The starting design was a 117-residue nanobody, modelled against a mostly helical patch on an arsenate reductase family protein from Vampirovibrio. All structures and binding effects described here were computed, not measured.

Target: MTLRFYGKKNCVTCQKAKAFLESQNVAFEELPIETQPPTAEILARLVDEANVKASLNSRSAIYKAKNLGQNLPDKSTALQLMLTDPNLIKRPVIMNDQGALYQGFDEASLKAFLRQS

Starting nanobody: QVQLQESGGGLVQPGGSLRLSCAASGSSVRITNAGWYRQAPGKQRELVAAINSHDQHYYADSVKGRFTISRDNAKNTVYLQMNSLKPEDTAVYYCTAILEGKAPLYWGQGTQVTVSS

Predicted structure:
């Protein structure tokens, strides 16, 4: 099994997630999220309409410029913004070879995600 | 109250071209982000093109090289140039926009594009 790992070089959460995957002997292909982002179809499956905020990078320039903390977007808005401004996507995004998706990093939840593939 | 109005839809033969226009009314503020969605009968709505405030573009793979999104800031208008049209491009096309200083994504009412011999 080889995961797709959408991340960024200077992302602490990405570094922690990679270190964990390496400790579990899990192979992954790292893709730079800003130049090789998840597709629109992947983002549509990733973003939970009931909790769009969970998929947003609150530290991104676009999040601040659009004041998204006080004006949370709906799913369609978030997807459109993510596709022209990929830094808005909360990192990492991880996809297994069956297309299942995981976002962010928590050791217990990522370990559970690895078992289901 | 901001409203978006699409125009330029219609019936065209395969291989033909259409130019869709989208004008904002009810506001003097500039469009900073725009997108074009389409929905064919029985299919999910999809984003086919988008542009951000820095003129960075997104295009769905199905339209790359054939469609071009642009805007005219002086007219507060967004365009979609559609070349080399195929029957599978047949859909209702919706304009979307985010205005400077505003959070919501505004939606037009849609314009029908039919590509048929």

Residues are numbered sequentially along each chain, not by an antibody scheme. Target Q80 formed hydrogen bonds with binder Y37, T96 and the backbone of A34, and lay against binder L47. Binder T32 and N33 hydrogen-bonded to target K66, Y37 to the backbone of target S76, and N52 to target T84 and D85. Binder Y58, I98, A103 and L105 rested on target L83, L81, N71 and T77, respectively. Each step mutated the best design so far, called the incumbent.

## Step 1: A50D

Against the target, the CDR2 variant A50D was predicted to perform far worse than the starting design. Alanine had lightly touched target Q80 and T84, whereas aspartate gave no reliable complex. Probably a carboxylate could not be buried there without a compensating charge. Alanine stayed.

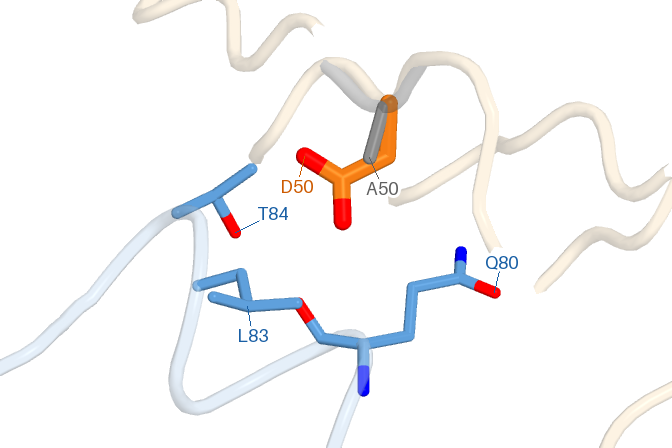
A50D laid onto the earlier pose, with the old side chain gray, the new one orange and target Q80, L83 and T84 blue. In every panel, a dashed line is a polar contact in that particular model; only those that persist from model to model count as bonds in the text.

## Step 2: I98A

When I98A was applied to CDR3, predicted binding fell sharply. Isoleucine had packed against target L81, and without it the nanobody could not be placed with confidence. This suggested that the contact needed hydrophobic bulk that a methyl group could not supply. Isoleucine was retained.

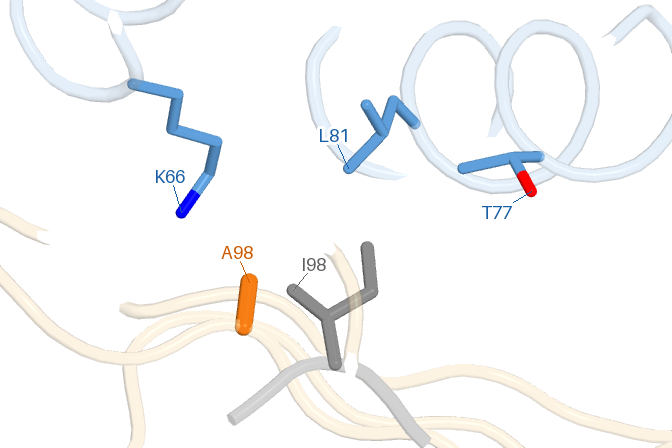
I98A with target K66, T77 and L81.

## Step 3: K102S

K102S strengthened predicted binding and entered the incumbent. The CDR3 lysine had made no lasting contact, while serine grazed target K66. Elsewhere, binder N33 exchanged its hydrogen bond to target K66 for bonds to Q80 and T84, binder A34 lost its bond to Q80, and binder I98 gained packing against target T77. Removing a positive charge near the target's lysine may have helped.

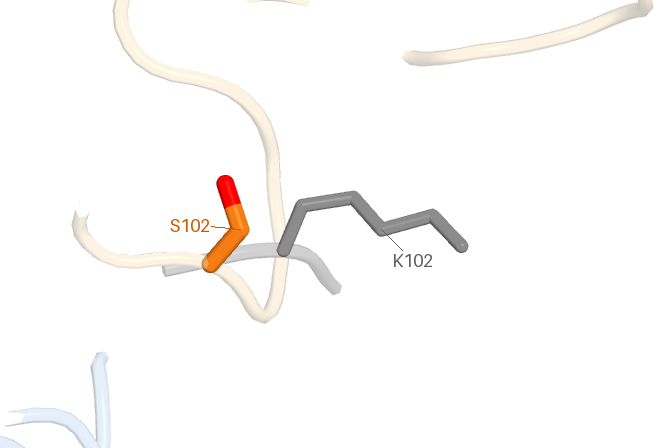
K102S, with no target residue near enough to draw.

## Step 4: Y58F

The Y58F variant was predicted to perform on par with the incumbent and was not kept. Phenylalanine preserved this CDR2 position's packing against target L83 and also reached A40, while the contacts of binder N33, A34 and I98 reverted to their starting pattern. The tyrosine hydroxyl appeared to contribute little.

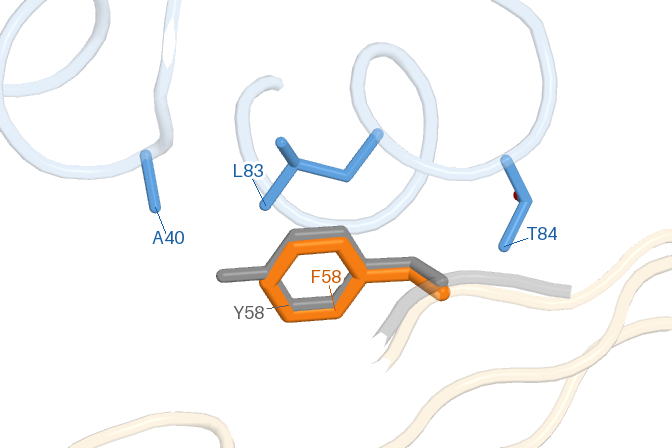
Y58F with target A40, L83 and T84.

## Step 5: L105R

With L105R in CDR3, computed binding dropped steeply. Leucine had lain against target S76 and T77, with a backbone hydrogen bond to T77, but arginine yielded no dependable pose. A long, charged side chain was probably a poor substitute for compact nonpolar packing on this helix. Leucine stayed.

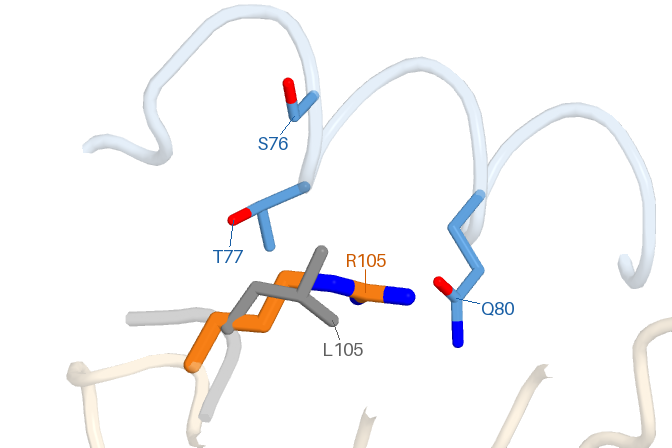
L105R laid onto the earlier pose, with target S76, T77 and Q80.

## Step 6: S53D

S53D strengthened modelled binding and joined K102S in the incumbent. Neither serine nor aspartate at this CDR2 position made a persistent target contact. Binder A34 regained its backbone bond to target Q80, binder N33 lost its bonds to Q80 and T84, and binder I98 lost its packing against target T77. These shifts did not explain the gain.

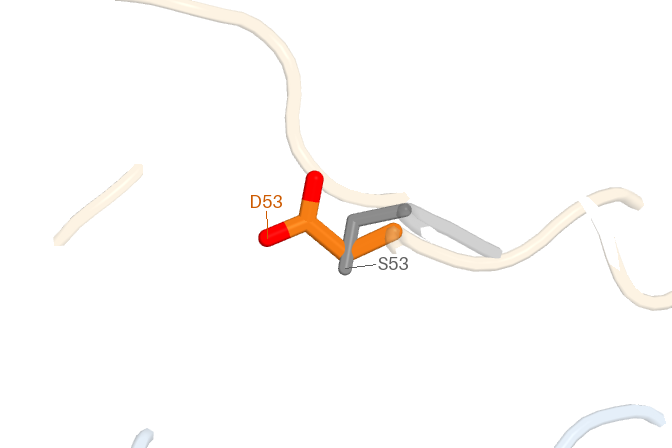
S53D, with no target residue within drawing range.

## Step 7: T96L

The T96L variant was predicted to perform far worse than the incumbent and was discarded. The CDR3 threonine had hydrogen-bonded to target Q80, and with leucine no convincing complex emerged. Leucine both removed the hydroxyl and added bulk, so either a lost bond or crowding could have been responsible.

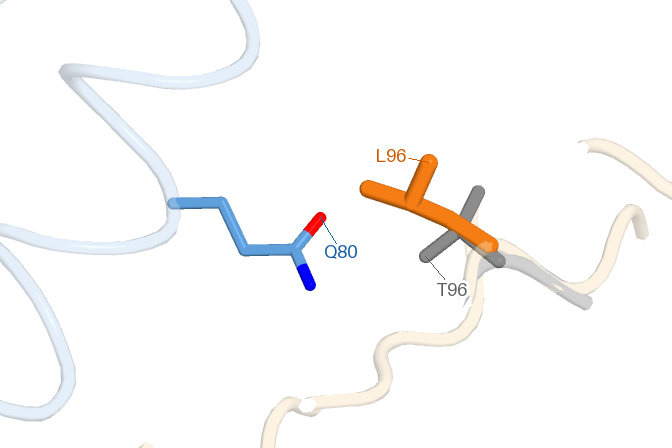
T96L laid onto the earlier pose, with target Q80.

## Step 8: N33Y

When N33Y was introduced into CDR1, predicted binding went down greatly. Asparagine had only brushed target K66, L81 and T84 in the incumbent, yet tyrosine left the nanobody's placement uncertain. Light contact need not mean spare room, and the ring may not have fitted among these residues. Asparagine was kept.

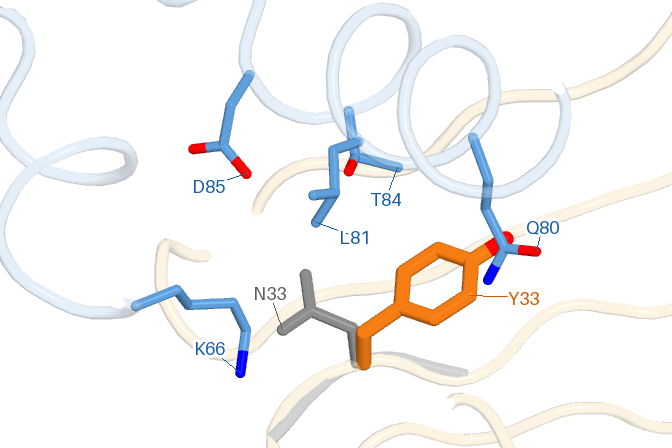
N33Y laid onto the earlier pose, with target K66, Q80, L81, T84 and D85.

## Step 9: A103D

A103D greatly weakened predicted binding and was rejected. Both alanine and aspartate at this CDR3 position packed against target N71, so the contacts did not account for the loss. One possible cause was the cost of stripping water from a carboxylate that gained no salt bridge.

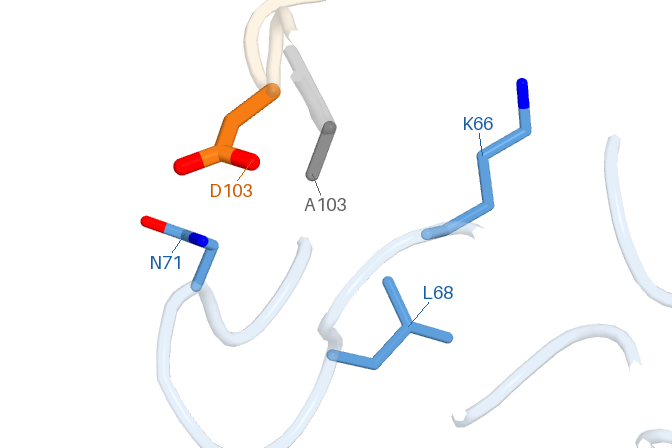
A103D with target K66, L68 and N71.

## Step 10: Y58G

The Y58G variant was predicted to perform better than the incumbent and replaced it. Tyrosine had packed against target L83, which glycine scarcely reached. Binder N33 recovered its hydrogen bonds to target Q80 and T84, and binder Y37 switched its bond from Q80 to the backbone of target S76. Binder A34 lost its bond to Q80, and binder N52 its bond to the T84 backbone. Since phenylalanine had made no difference, removing the ring may have been what let the surfaces settle more favorably.

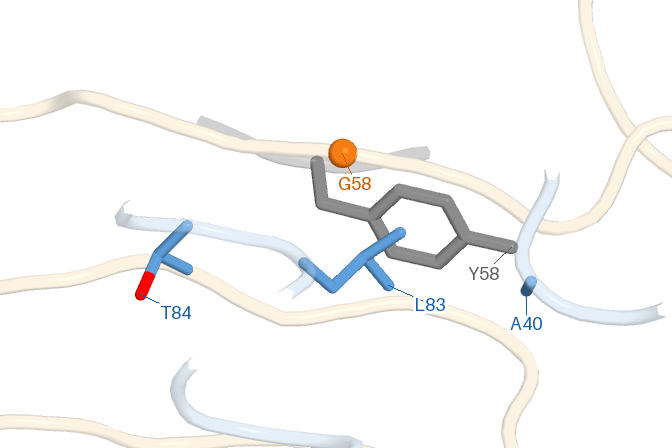
Y58G with target A40, L83 and T84.

## Step 11: G58A

With G58A applied, predicted binding stayed flat, and glycine was retained. The methyl group restored packing against target L83. Binder N33 and A34 returned to their starting hydrogen bonds, and binder A50 lost its packing against target Q80. Taken together, the variants at position 58 suggested that smallness mattered more than glycine's particular flexibility.

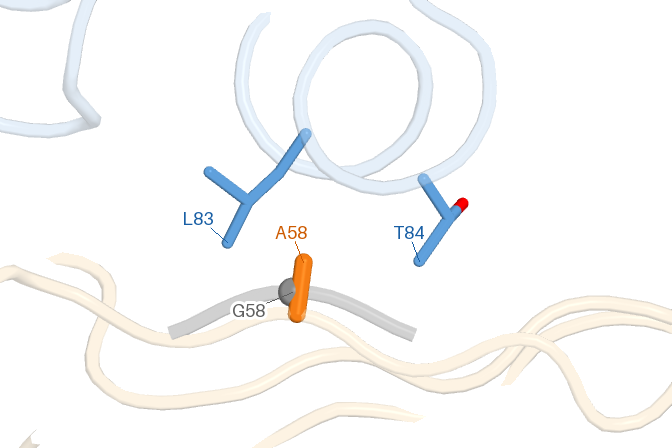
G58A with target L83 and T84.

## Step 12: P104R

P104R left computed binding essentially unchanged and was not adopted. The CDR3 proline had no consistent target contact, and arginine only skimmed target T77. Unlike neighboring position 105, this site probably allowed a charged side chain to remain in water.

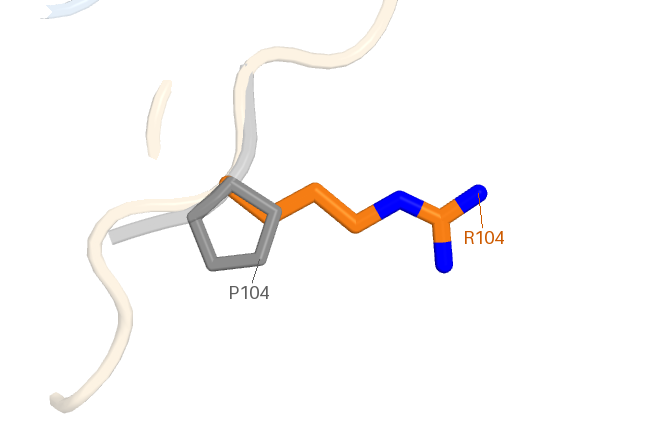
P104R, with no target residue close enough to show.

## Step 13: L99A

The L99A variant was predicted to perform about as well as the incumbent, which stood. The CDR3 leucine had made a backbone hydrogen bond to target K66, whereas alanine kept only a glancing contact with it. Neither that bond nor the larger side chain seemed essential.

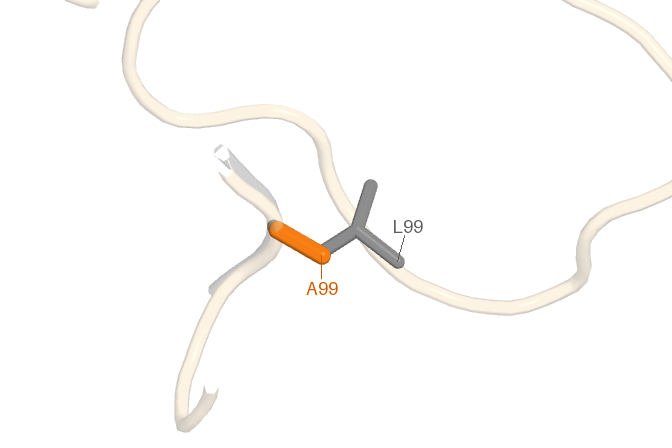
L99A, with no target residue near enough to appear.

## Step 14: A103G

When A103G was applied, modelled binding held level, and alanine stayed. Packing against target N71 gave way to a faint contact with T77, and binder D61 no longer lay close to the like-charged target E41. Losing the methyl group was tolerated, which suggested that aspartate's earlier penalty came from added charge or bulk.

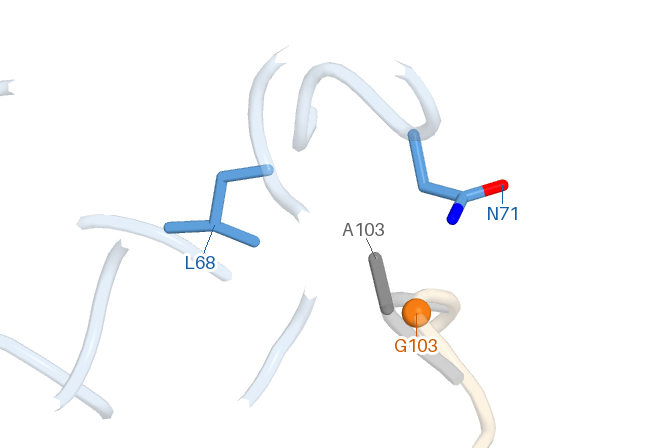
A103G with target L68 and N71.

## Step 15: I51L

I51L made no appreciable difference to predicted binding and was not carried forward. Both isomers at this CDR2 position just grazed target T84, consistent with a minor role in recognition. Binder N33 and A34 resumed their starting hydrogen bonds, and binder A50 lost its packing against target Q80.

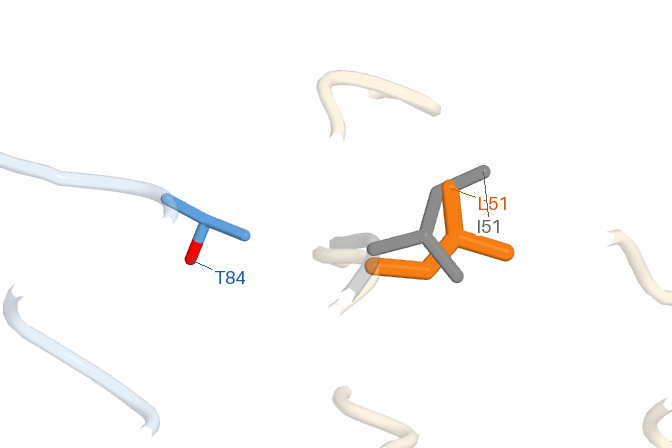
I51L with target T84.

## Step 16: H57Y

The H57Y variant was predicted to match the incumbent, which again stood. The CDR2 histidine had lightly touched target L83 and T84, and tyrosine brushed only T84. Binder N33, A34 and A50 shifted as in the previous step, suggesting that the two arrangements were about equally favorable.

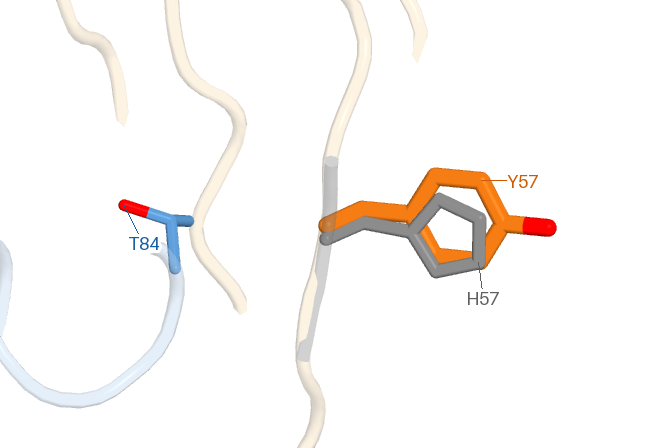
H57Y with target T84.

## The final design

The best design carried K102S, S53D and Y58G. It was predicted to bind far better than the starting nanobody, and its interface was modelled with confidence.

Final nanobody: QVQLQESGGGLVQPGGSLRLSCAASGSSVRITNAGWYRQAPGKQRELVAAINDHDQHGYADSVKGRFTISRDNAKNTVYLQMNSLKPEDTAVYYCTAILEGSAPLYWGQGTQVTVSS

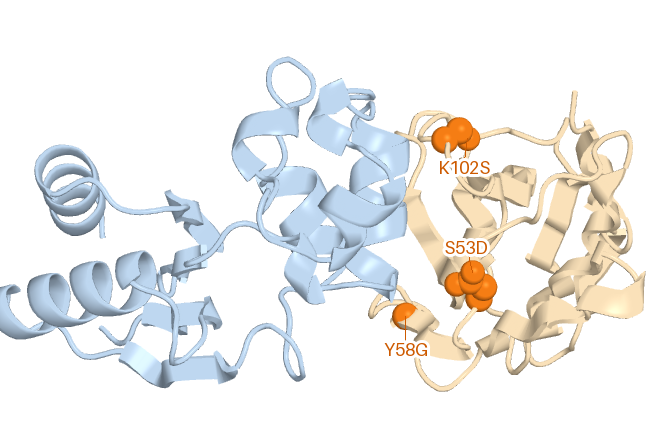
The final complex, with the target pale blue, the binder pale orange and the mutated positions (K102S, S53D and Y58G) as orange spheres.

The predictions favored a binder that met target Q80 and T84 with compact, uncharged residues: a hydrogen-bonding threonine at 96, asparagine at 33 and a small alanine at 50. Beside these, they favored aliphatic bulk in CDR3, with I98 against target K66, T77 and L81, and L105 against target S76 and T77. Other contacts were present but untested, including binder T32 with target K66, binder N52 with target T84 and D85, and framework Y37, L47 and W107 along the target helix from S76 to L83.

Around this core, the predictions preferred glycine or alanine to an aromatic ring at binder position 58, serine to lysine at 102, and aspartate to serine at 53. Positions 51, 57, 99 and 104 tolerated the substitutions tried, as did 103 with glycine. The changes to avoid, on these predictions, were aspartate at 50 or 103, arginine at 105, tyrosine at 33, leucine at 96 and trimming I98 to alanine.